# Editing an antibody against an Hpt domain-containing protein

Our target was an Hpt domain-containing protein from Desulfosediminicola, possibly a single domain of it: MSTVTVFVDIDLKELIPLFLNGRREDIAALKKALSEENYEELKNLGHSLKGVGGGYGFHFISDIGDKIEKSAKNTDAAHIQSLIDEIETSLDNLEIIYED

We began with this antibody Fv, numbered sequentially along each chain: VH: DVQLQESGPSLVKPSQTLSLTCSVTGDTIDYNQNSWIRKFPGNRLEYMGYVMAEGFTKYNPSLKSRISITRDTSKNQYYLDLNSVTTEDTATYYCANESLDYWGQGTLVTVSA VL: DIVLTQSPATLSVTPGNSVSLSCRASQSIDNILHWYQQKSHESPRLLIKYASTRASGIPSRFRGRGRGTRFRLSINSVETEDFGMYFCQQWKKVPYTFGGGTKLEIK

The two are predicted to dock like this:
């Protein structure tokens, strides 16, 4: 199981716990929306993930969010499931390095 | 669909403050790094900075003493203030969402006596 | 600041031919590089995000590749609407700097 290393601006350090908790809530919402085959909600959640990830240095979250948004437009449930698994696993194996 | 629109003065005198508004429709600014970018004569683009819904900002260090980016989530708007402008601040100013999927039309601001 | 160097500065092409544009970063930016098109009197348009992912509505003739410090944008079978300026941008570290641009023009 590989570690996902993220470099974060030291000025954002105090916001990171809240940011990460928000992503766990997003994962739960994604799982719920997928189980309900609610592709409009999956699209919206993917769009939101795409929007928030980069500013905190979590570029992998923005990348995955974009892919979820695209996959939801194509109703590709299997790909969305794999993307949800990828983001959850990455968060579980996260190492944060703070930089100036 | 998402639309961003810049508004504000097209002419500003040196030493004054340049103030612009970005109005966003079709999406909420709550989830984004709400960005300002400018394009100088000669096709050079410069990222100026962003504001998040929580009020957190990050600025280009070259502008840090002069720039302020703020927002009003109830109006779905965010703002640029650039203090102490010189003619070198003449540029087309764009607002854009975090992913830079959507840009405003741009507004040319000329700094001249 | 991370410097992005685009080459060539100008690229002349006959429609139907294929082209490749280069962007080089002064330090590693992983895959966190975006490509934009800007036509005269228009706002920039996102083409490619994260080096290789096409933005919504972008034709498949646009392809991005690269990681680390070297990135390329390919346009297969250039169409007349493709002429204009192309910029790369790194989004790894503020300031999110842009390249100087490549002008794609009709030969």
């Amino acid at each position: 199981m590989s570690t996902v290393t993220v470099f974060v601006d030291i000025d954002l350090k105090e916001l990171i716990p809240l940011f990460l908790n928000g992503r766990r809530e997003d994962i739960a919402a994604l799982k719920k929306a997928l189980s309900e085959e609610n592709y409009e909600e999956l699209k919206n959640l993917g769009h939101s993930l795409k929007g928030v990830g980069g500013g905190y240095g979590f570029h992998f979250i923005s990348d995955i969010g974009d892919k979820i948004e695209k996959s939801a437009k194509n109703t590709d449930a299997a790909h969305i499931q794999s993307l949800i698994d990828e983001i959850e696993t990455s968060l579980d194996n996260l190492e944060i390095i703070y930089e100036d | 669909d998402v639309q961003l629109q810049e508004s504000g003065p097209s002419l500003v005198k040196p030493s004054q403050t340049l103030s612009l508004t970005c109005s966003v429709t079709g999406d909420t600014i709550d989830y984004n790094q709400n960005s300002w970018i400018r394009k100088f004569p000669g096709n050079r683009l410069e990222y100026m900075g962003y504001v998040m819904a929580e009020g957190f900002t990050k600025y280009n260090p070259s502008l840090k003493s002069r720039i302020s980016i703020t927002r009003d989530t109830s109006k779905n708007q965010y703002y640029l203030d650039l203090n102490s402008v010189t003619t070198e601040d003449t540029a087309t100013y764009y607002c854009a969402n975090e992913s830079l999927d959507y840009w405003g039309q741009g507004t040319l601001v000329t700094v001249s006596a | 600041d991370i410097v992005l160097t685009q080459s060539p500065a100008t690229l002349s092409v006959t429609p139907g031919n294929s082209v490749s544009l280069s962007c080089r970063a002064s330090q590693s930016i992983d895959n966190i590089l975006h490509w934009y098109q800007q036509k005269s009197h228009e706002s920039p348009r996102l083409l490619i995000k994260y080096a290789s992912t096409r933005a919504s509505g972008i034709p498949s003739r646009f392809r991005g590749r690269g990681r680390g410090t070297r990135f390329r944008l390919s346009i297969n079978s250039v169409e007349t609407e493709d002429f204009g300026m192309y910029f790369c941008q790194q989004w790894k570290k503020v300031p999110y700097t842009f390249g100087g641009g490549t002008k794609l023009e009709i030969k």

Every structure and binding effect described here was predicted by computation, and none was measured.

## Heavy-chain aspartate 27 to asparagine, light-chain serine 56 to asparagine

Our first mutant, with two new asparagines, was predicted to be damaging relative to the start, our initial working design. It removed a negative charge from CDR-H1 and enlarged a polar side chain in CDR-L2. Neither antibody could be placed reliably on the target, so contacts offered no explanation.

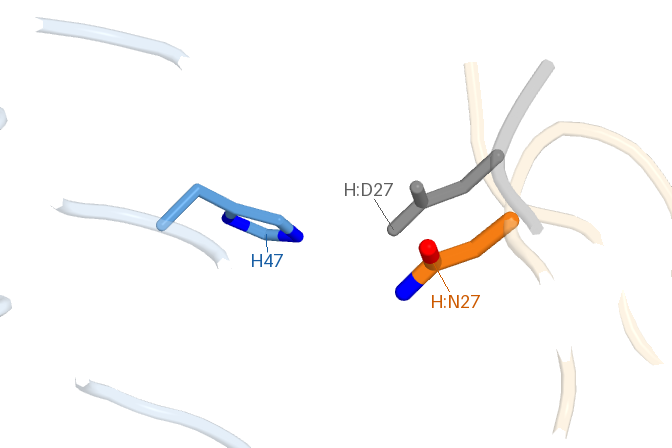
Heavy-chain aspartate 27 to asparagine near target His47, with the old side chain gray, the new one orange and the target's residues blue. Only one of the repeated predictions is pictured each time, with dashes for its possible hydrogen bonds; only those that persist from model to model count as bonds in the text.

## Heavy-chain aspartate 101 to asparagine

This single edit in CDR-H3 also came out as damaging in the prediction. Asparagine kept roughly the shape of aspartate without its charge. That hinted that the charge mattered, although the binding geometry was too uncertain to identify a partner.

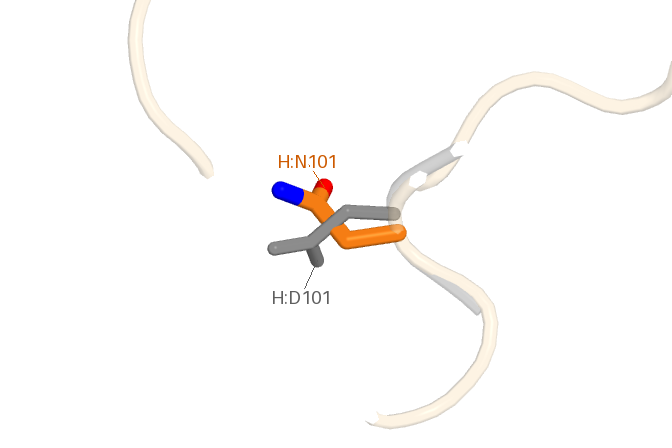
Heavy-chain aspartate 101 to asparagine, with the old binder laid onto the new pose and no target residue close enough to draw.

## Heavy-chain tyrosine 31 to serine, light-chain threonine 53 to tyrosine

Taking an aromatic ring out of CDR-H1 while adding one to CDR-L2 was predicted to be damaging. With no dependable structure before or after, we could not say which edit was responsible.

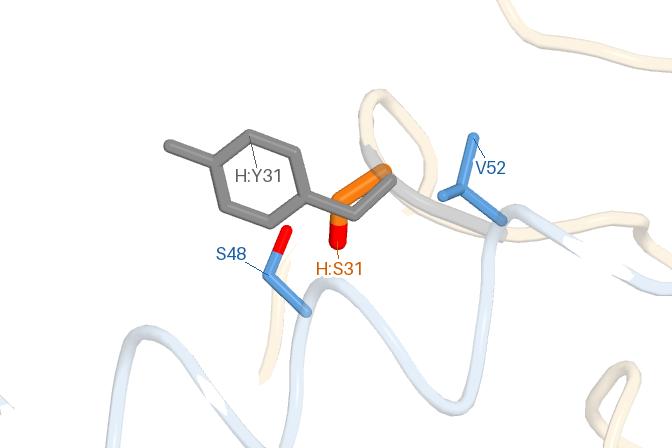
Heavy-chain tyrosine 31 to serine, with target Ser48 and Val52.

## Heavy-chain serine 99 to arginine, light-chain tyrosine 50 to phenylalanine

For the arginine and phenylalanine pair, the predicted effect was damaging. CDR-H3 acquired a long, positive side chain and CDR-L2 lost a hydroxyl, but how either loop met the target remained unresolved.

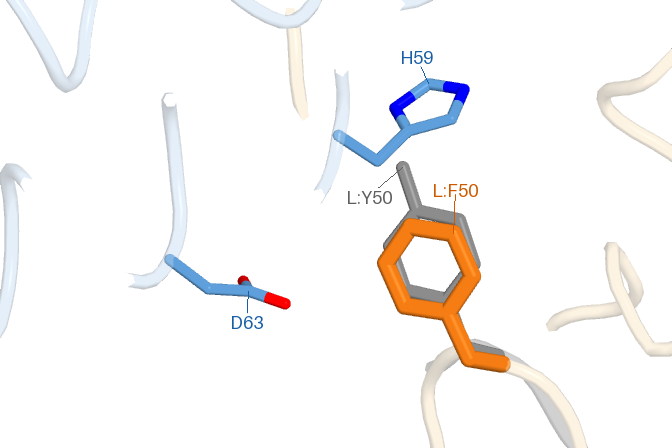
Light-chain tyrosine 50 to phenylalanine near target His59 and Asp63, with the old binder laid onto the new pose.

## Heavy-chain aspartate 27 to glycine and lysine 58 to tyrosine

Replacing these two charged residues was computed to be damaging. Glycine can loosen a loop, and tyrosine offers a ring where lysine offers a charge, but no trustworthy complex connected either change to the result.

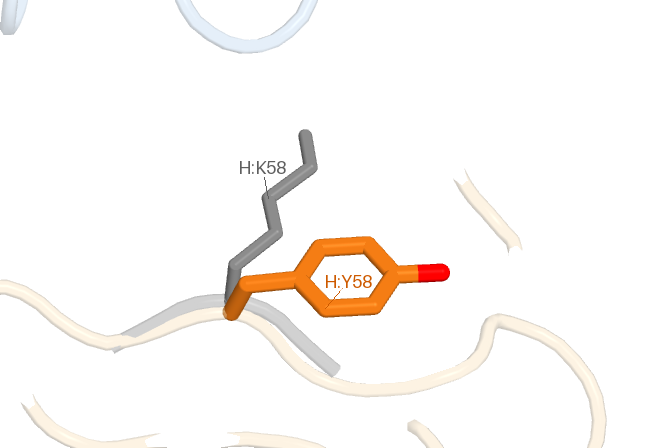
Heavy-chain lysine 58 to tyrosine, with the old binder overlaid on the new pose and no target residue within drawing range.

## Heavy-chain aspartate 27 to glutamate and tyrosine 50 to arginine

The prediction for this mutant was again damaging. The first edit merely lengthened an acid, while the second replaced a CDR-H2 ring with a positive charge. It would be tempting to blame the more drastic edit, but they came together, and the pose stayed uncertain.

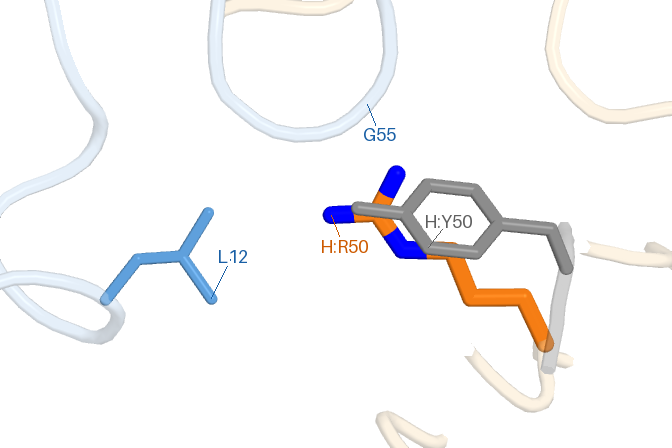
Heavy-chain tyrosine 50 to arginine, with target Leu12 and Gly55.

## Heavy-chain tyrosine 31 to histidine, light-chain threonine 53 to phenylalanine

Histidine and phenylalanine here were predicted to be damaging, as serine and tyrosine had been. Both mutants removed heavy-chain Tyr31 and put a ring at light-chain position 53, so comparing them could not separate the effects. Neither gave credible contacts.

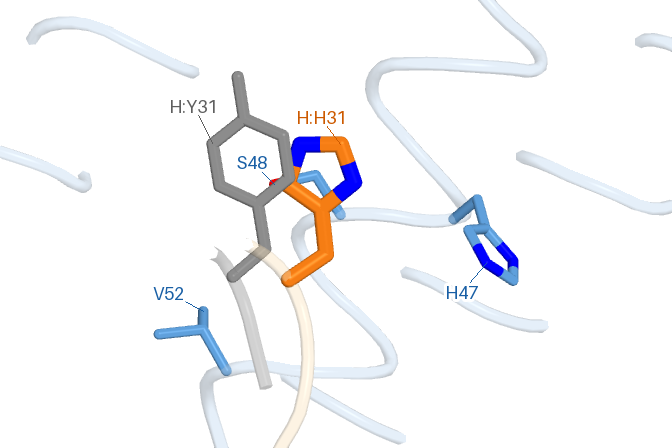
Heavy-chain tyrosine 31 to histidine, with target His47, Ser48 and Val52.

## Heavy-chain methionine 52 to glutamate and phenylalanine 56 to tyrosine

Together, these CDR-H2 edits had a damaging effect on predicted binding. Both made the loop more polar, which can be costly where a surface must shed water to bind. Without a settled pose, that remained conjecture.

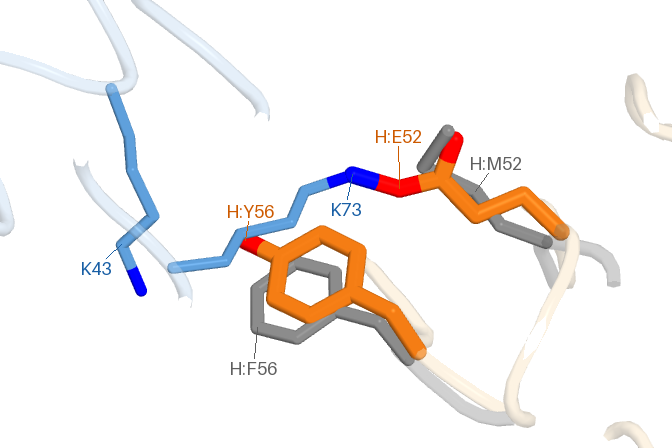
Heavy-chain methionine 52 to glutamate and phenylalanine 56 to tyrosine near target Lys43 and Lys73, with the old binder laid onto the new pose.

## Heavy-chain methionine 52 to proline, light-chain aspartate 30 to serine

The proline and serine mutant was likewise expected to be damaging. Proline restricts the backbone, and serine removed a charge from CDR-L1, but the antibody's placement was too doubtful to interpret. The starting antibody remained the working design.

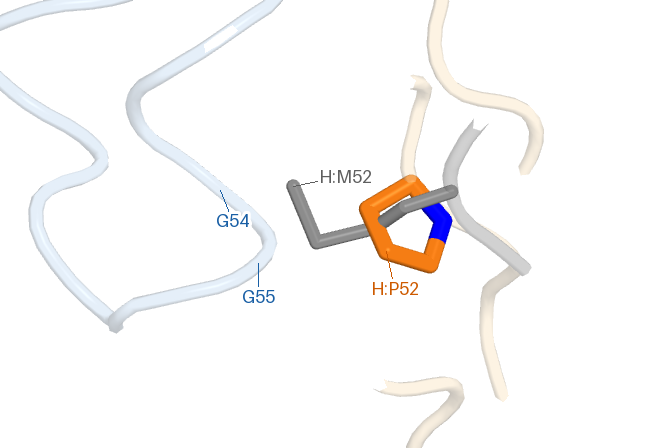
Heavy-chain methionine 52 to proline near target Gly54 and Gly55, with the old binder overlaid on the new pose.

## Light-chain lysine 92 to arginine

Exchanging one positive residue for another in CDR-L3 was predicted to be strongly advantageous, and this mutant became the working design. We now had a well-defined complex, in which light-chain Arg92 lay against target Phe7 and formed a salt bridge with target Glu99.

Why would so conservative an edit matter? Arginine ends in a broad, flat guanidinium group that can rest on an aromatic ring while donating hydrogen bonds to a carboxylate. Since the charge was unchanged, that shape and reach plausibly made the difference.

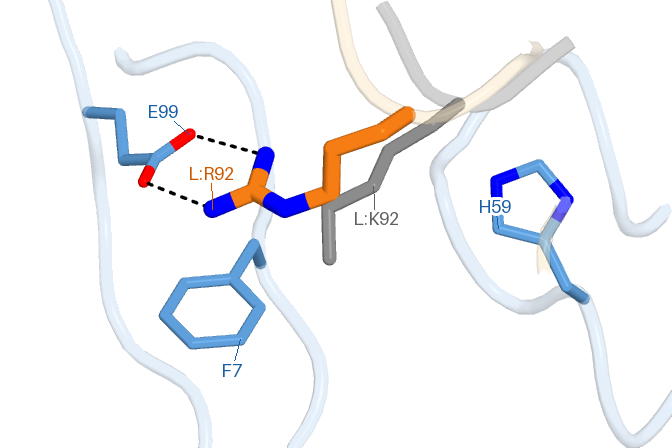
Light-chain lysine 92 to arginine, with target Phe7, His59 and Glu99.

## Heavy-chain methionine 52 to phenylalanine, light-chain aspartate 30 to glutamine

This pair was predicted to be advantageous, and both edits were carried forward. Heavy-chain Phe52 covered target Gly55 and Tyr56, as methionine had, perhaps fitting that surface better with its flat ring. Light-chain Asp30 had lacked a consistent partner, whereas Gln30 hydrogen-bonded to the backbone of target Thr5 and touched Phe7.

Elsewhere, heavy-chain Phe56 reached target Asp9, and light-chain Tyr50 reached target Ser62. Against this, heavy-chain Tyr31 and Glu54 lost hydrogen bonds to target Val52 and Tyr56, respectively, and heavy-chain Asp101 approached the similarly charged target Asp66. Neither edit could be credited alone.

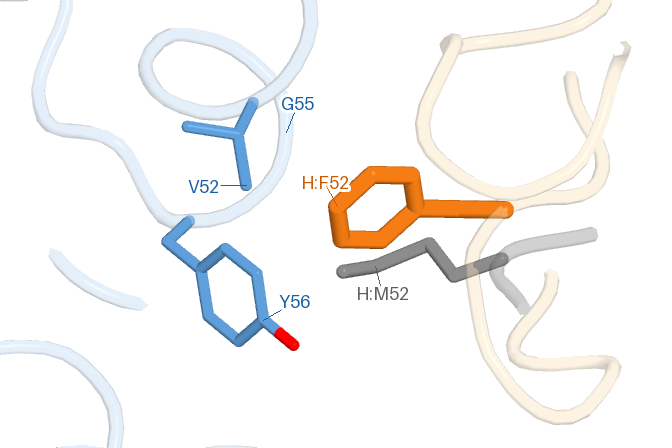
Heavy-chain methionine 52 to phenylalanine, with target Val52, Gly55 and Tyr56.

## Heavy-chain glutamine 33 to methionine

Methionine at this CDR-H1 position was predicted to be tolerated, with essentially no change, and was not kept. Glutamine had rested against target Gly55 and hydrogen-bonded to its backbone. Methionine gave up the bond but spread across target Gly54 and Gly55, so wider packing may have offset the loss.

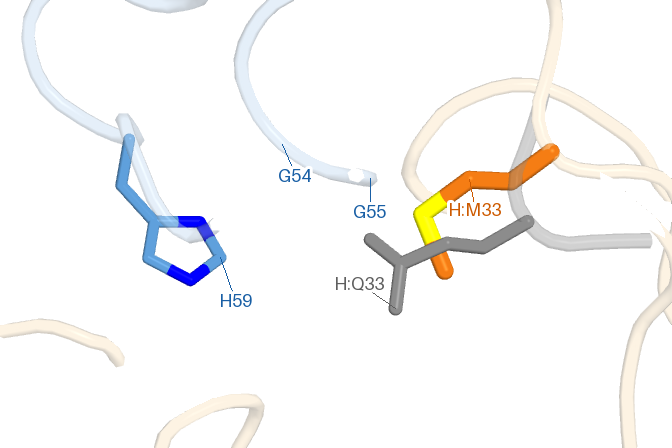
Heavy-chain glutamine 33 to methionine, with target Gly54, Gly55 and His59.

## Heavy-chain tyrosine 31 to phenylalanine, light-chain tyrosine 50 to arginine

Replacing both tyrosines was predicted to be severely damaging. Heavy-chain Phe31 preserved the contact with target Val52, but the light chain changed more. Its Tyr50 had hydrogen-bonded to target His59 and lain across His59, Ser62 and Asp63. Arginine held only Asp63, through packing and a salt bridge.

In the heavy chain, Lys58 gained a salt bridge to target Asp11 and Asp101 moved clear of target Asp66, while Gln33 lost its bond to the target backbone and Phe56 left target Asp9. Losing the broad footprint of light-chain Tyr50 seemed the likeliest cause, though that edit was not isolated.

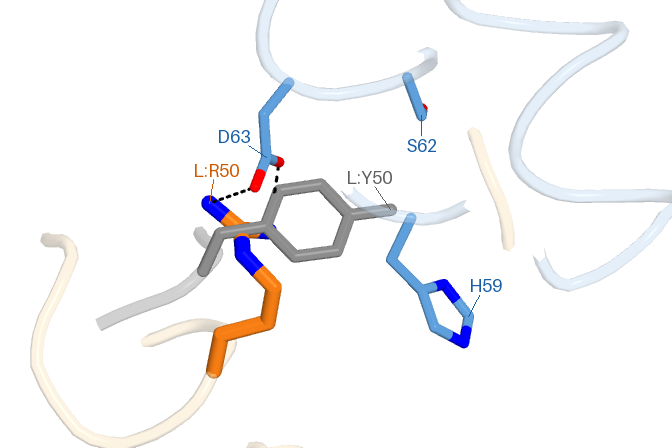
Light-chain tyrosine 50 to arginine, with target His59, Ser62 and Asp63.

## Light-chain arginine 54 to serine and arginine 92 to lysine

Removing these two arginines was also strongly damaging in the prediction. Light-chain position 54 kept its hydrogen bond to target Lys70, which used the antibody's backbone. Light-chain Lys92 still touched target Phe7 but lost the salt bridge to Glu99. Light-chain Thr53 also lost a hydrogen bond to target Asp63 and its contact with Lys67.

This agreed with the earlier single edit favoring arginine at position 92, although the disturbance in CDR-L2 may have contributed.

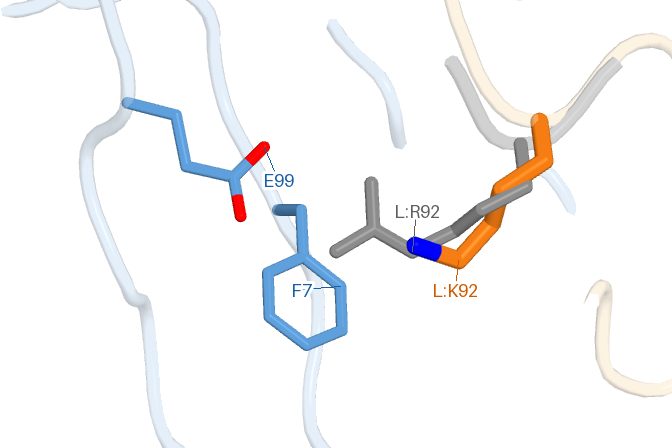
Light-chain arginine 92 to lysine, with target Phe7 and Glu99.

## Heavy-chain tyrosine 31 to glycine and asparagine 32 to glycine

Two adjacent glycines were predicted to be tolerated, leaving the working design as it was. Heavy-chain position 31 exchanged packing against target Val52 for a hydrogen bond between their backbones, and position 32 only grazed target Gly51 either way.

Heavy-chain Glu98 picked up target Gly51, and light-chain Trp91 picked up target His59. Heavy-chain Gln33, Phe56, Lys58 and Asp101 shifted contacts just as they had when both tyrosines were replaced. Apparently the interface could compensate for losing these two side chains.

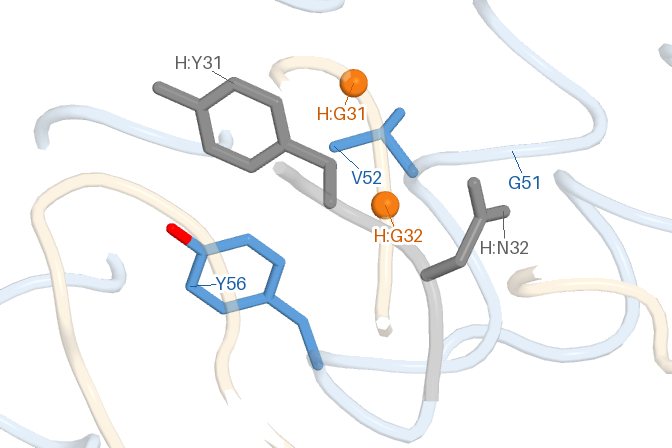
Heavy-chain tyrosine 31 to glycine and asparagine 32 to glycine, with target Gly51, Val52 and Tyr56.

## Heavy-chain glutamate 98 to serine and leucine 100 to phenylalanine

The predicted effect of these CDR-H3 edits was advantageous, and both entered the working design. Heavy-chain Glu98 had made no lasting contact, while Ser98 settled against target Gly51 and hydrogen-bonded to its backbone. Glycine leaves a helix's backbone accessible, which may suit a short hydroxyl side chain. Heavy-chain Leu100 had brushed target His47, and Phe100 found no stable partner, though it might have helped indirectly.

Heavy-chain Phe52 and Glu54 also gained packing with target Leu12 and Leu15, respectively, and heavy-chain Lys58 formed a salt bridge with target Asp11. Heavy-chain Gln33 and light-chain Gln30 lost their bonds to the target backbone, and heavy-chain Phe56 left target Asp9.

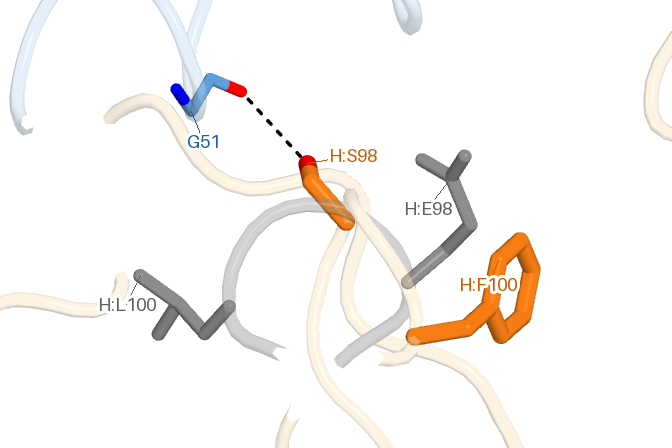
Heavy-chain glutamate 98 to serine and leucine 100 to phenylalanine near target Gly51, with the old binder laid onto the new pose.

## Heavy-chain asparagine 32 to serine and glutamate 54 to phenylalanine

This mutant was computed to be tolerated, without clear gain, and was not adopted. Heavy-chain Ser32 skimmed target Gly51 as asparagine had, and heavy-chain Phe54 met target Leu15 as glutamate had. The ring thus found no new partner, while heavy-chain Tyr31 lost its packing against target Val52.

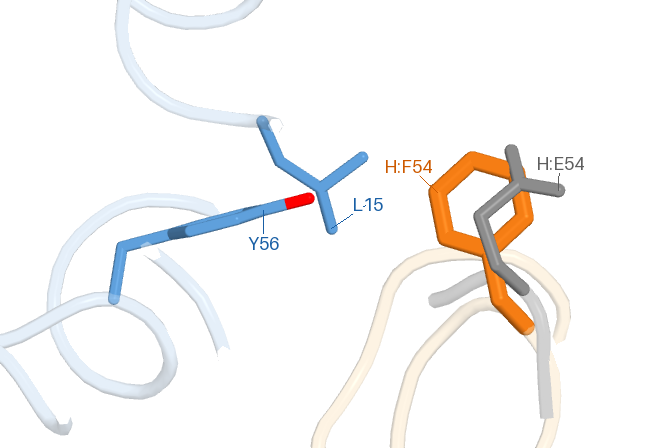
Heavy-chain glutamate 54 to phenylalanine, with target Leu15 and Tyr56.

## The resulting design and what the target favored

The best design combined light-chain Gln30 and Arg92 with heavy-chain Phe52, Ser98 and Phe100, a set predicted to be strongly advantageous over the start: VH: DVQLQESGPSLVKPSQTLSLTCSVTGDTIDYNQNSWIRKFPGNRLEYMGYVFAEGFTKYNPSLKSRISITRDTSKNQYYLDLNSVTTEDTATYYCANSSFDYWGQGTLVTVSA VL: DIVLTQSPATLSVTPGNSVSLSCRASQSIQNILHWYQQKSHESPRLLIKYASTRASGIPSRFRGRGRGTRFRLSINSVETEDFGMYFCQQWRKVPYTFGGGTKLEIK

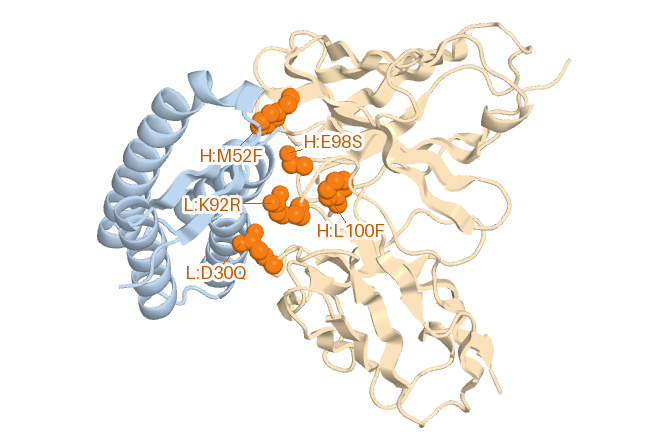
The whole final complex, with the target pale blue, the binder pale orange and side chains that differ from the start as orange spheres.

So what did the predictions favor? The clearest preference was arginine at light-chain position 92, spanning target Phe7 and Glu99. Around target His59, they favored aromatic packing with hydrogen bonding, supplied by light-chain Tyr50 and Trp91, the latter bonding through its backbone.

The target's glycine-rich stretch appeared to suit a small hydrogen-bonding residue at heavy-chain position 98, against Gly51, and a hydrophobic ring at heavy-chain position 52, against Gly55, Tyr56 and nearby Leu12. A neutral glutamine at light-chain position 30 reached target Phe7. These preferences came from paired edits, so they were less certain.

Salt bridges completed the modelled interface: heavy-chain Lys58 with target Asp9 and Asp11, heavy-chain Asp101 with target Lys50, and light-chain Lys49 with target Asp66, despite also lying near the positive target Lys50. Heavy-chain positions 31 to 33 and 54 accepted some quite different side chains with little predicted change.

The predictions argued against lysine at light-chain position 92, against trading light-chain Tyr50 for an arginine that reached only target Asp63, and, in the starting antibody, against neutralizing heavy-chain Asp101. Matching the target's charges appeared to work best when the side chain also fitted the surface around them.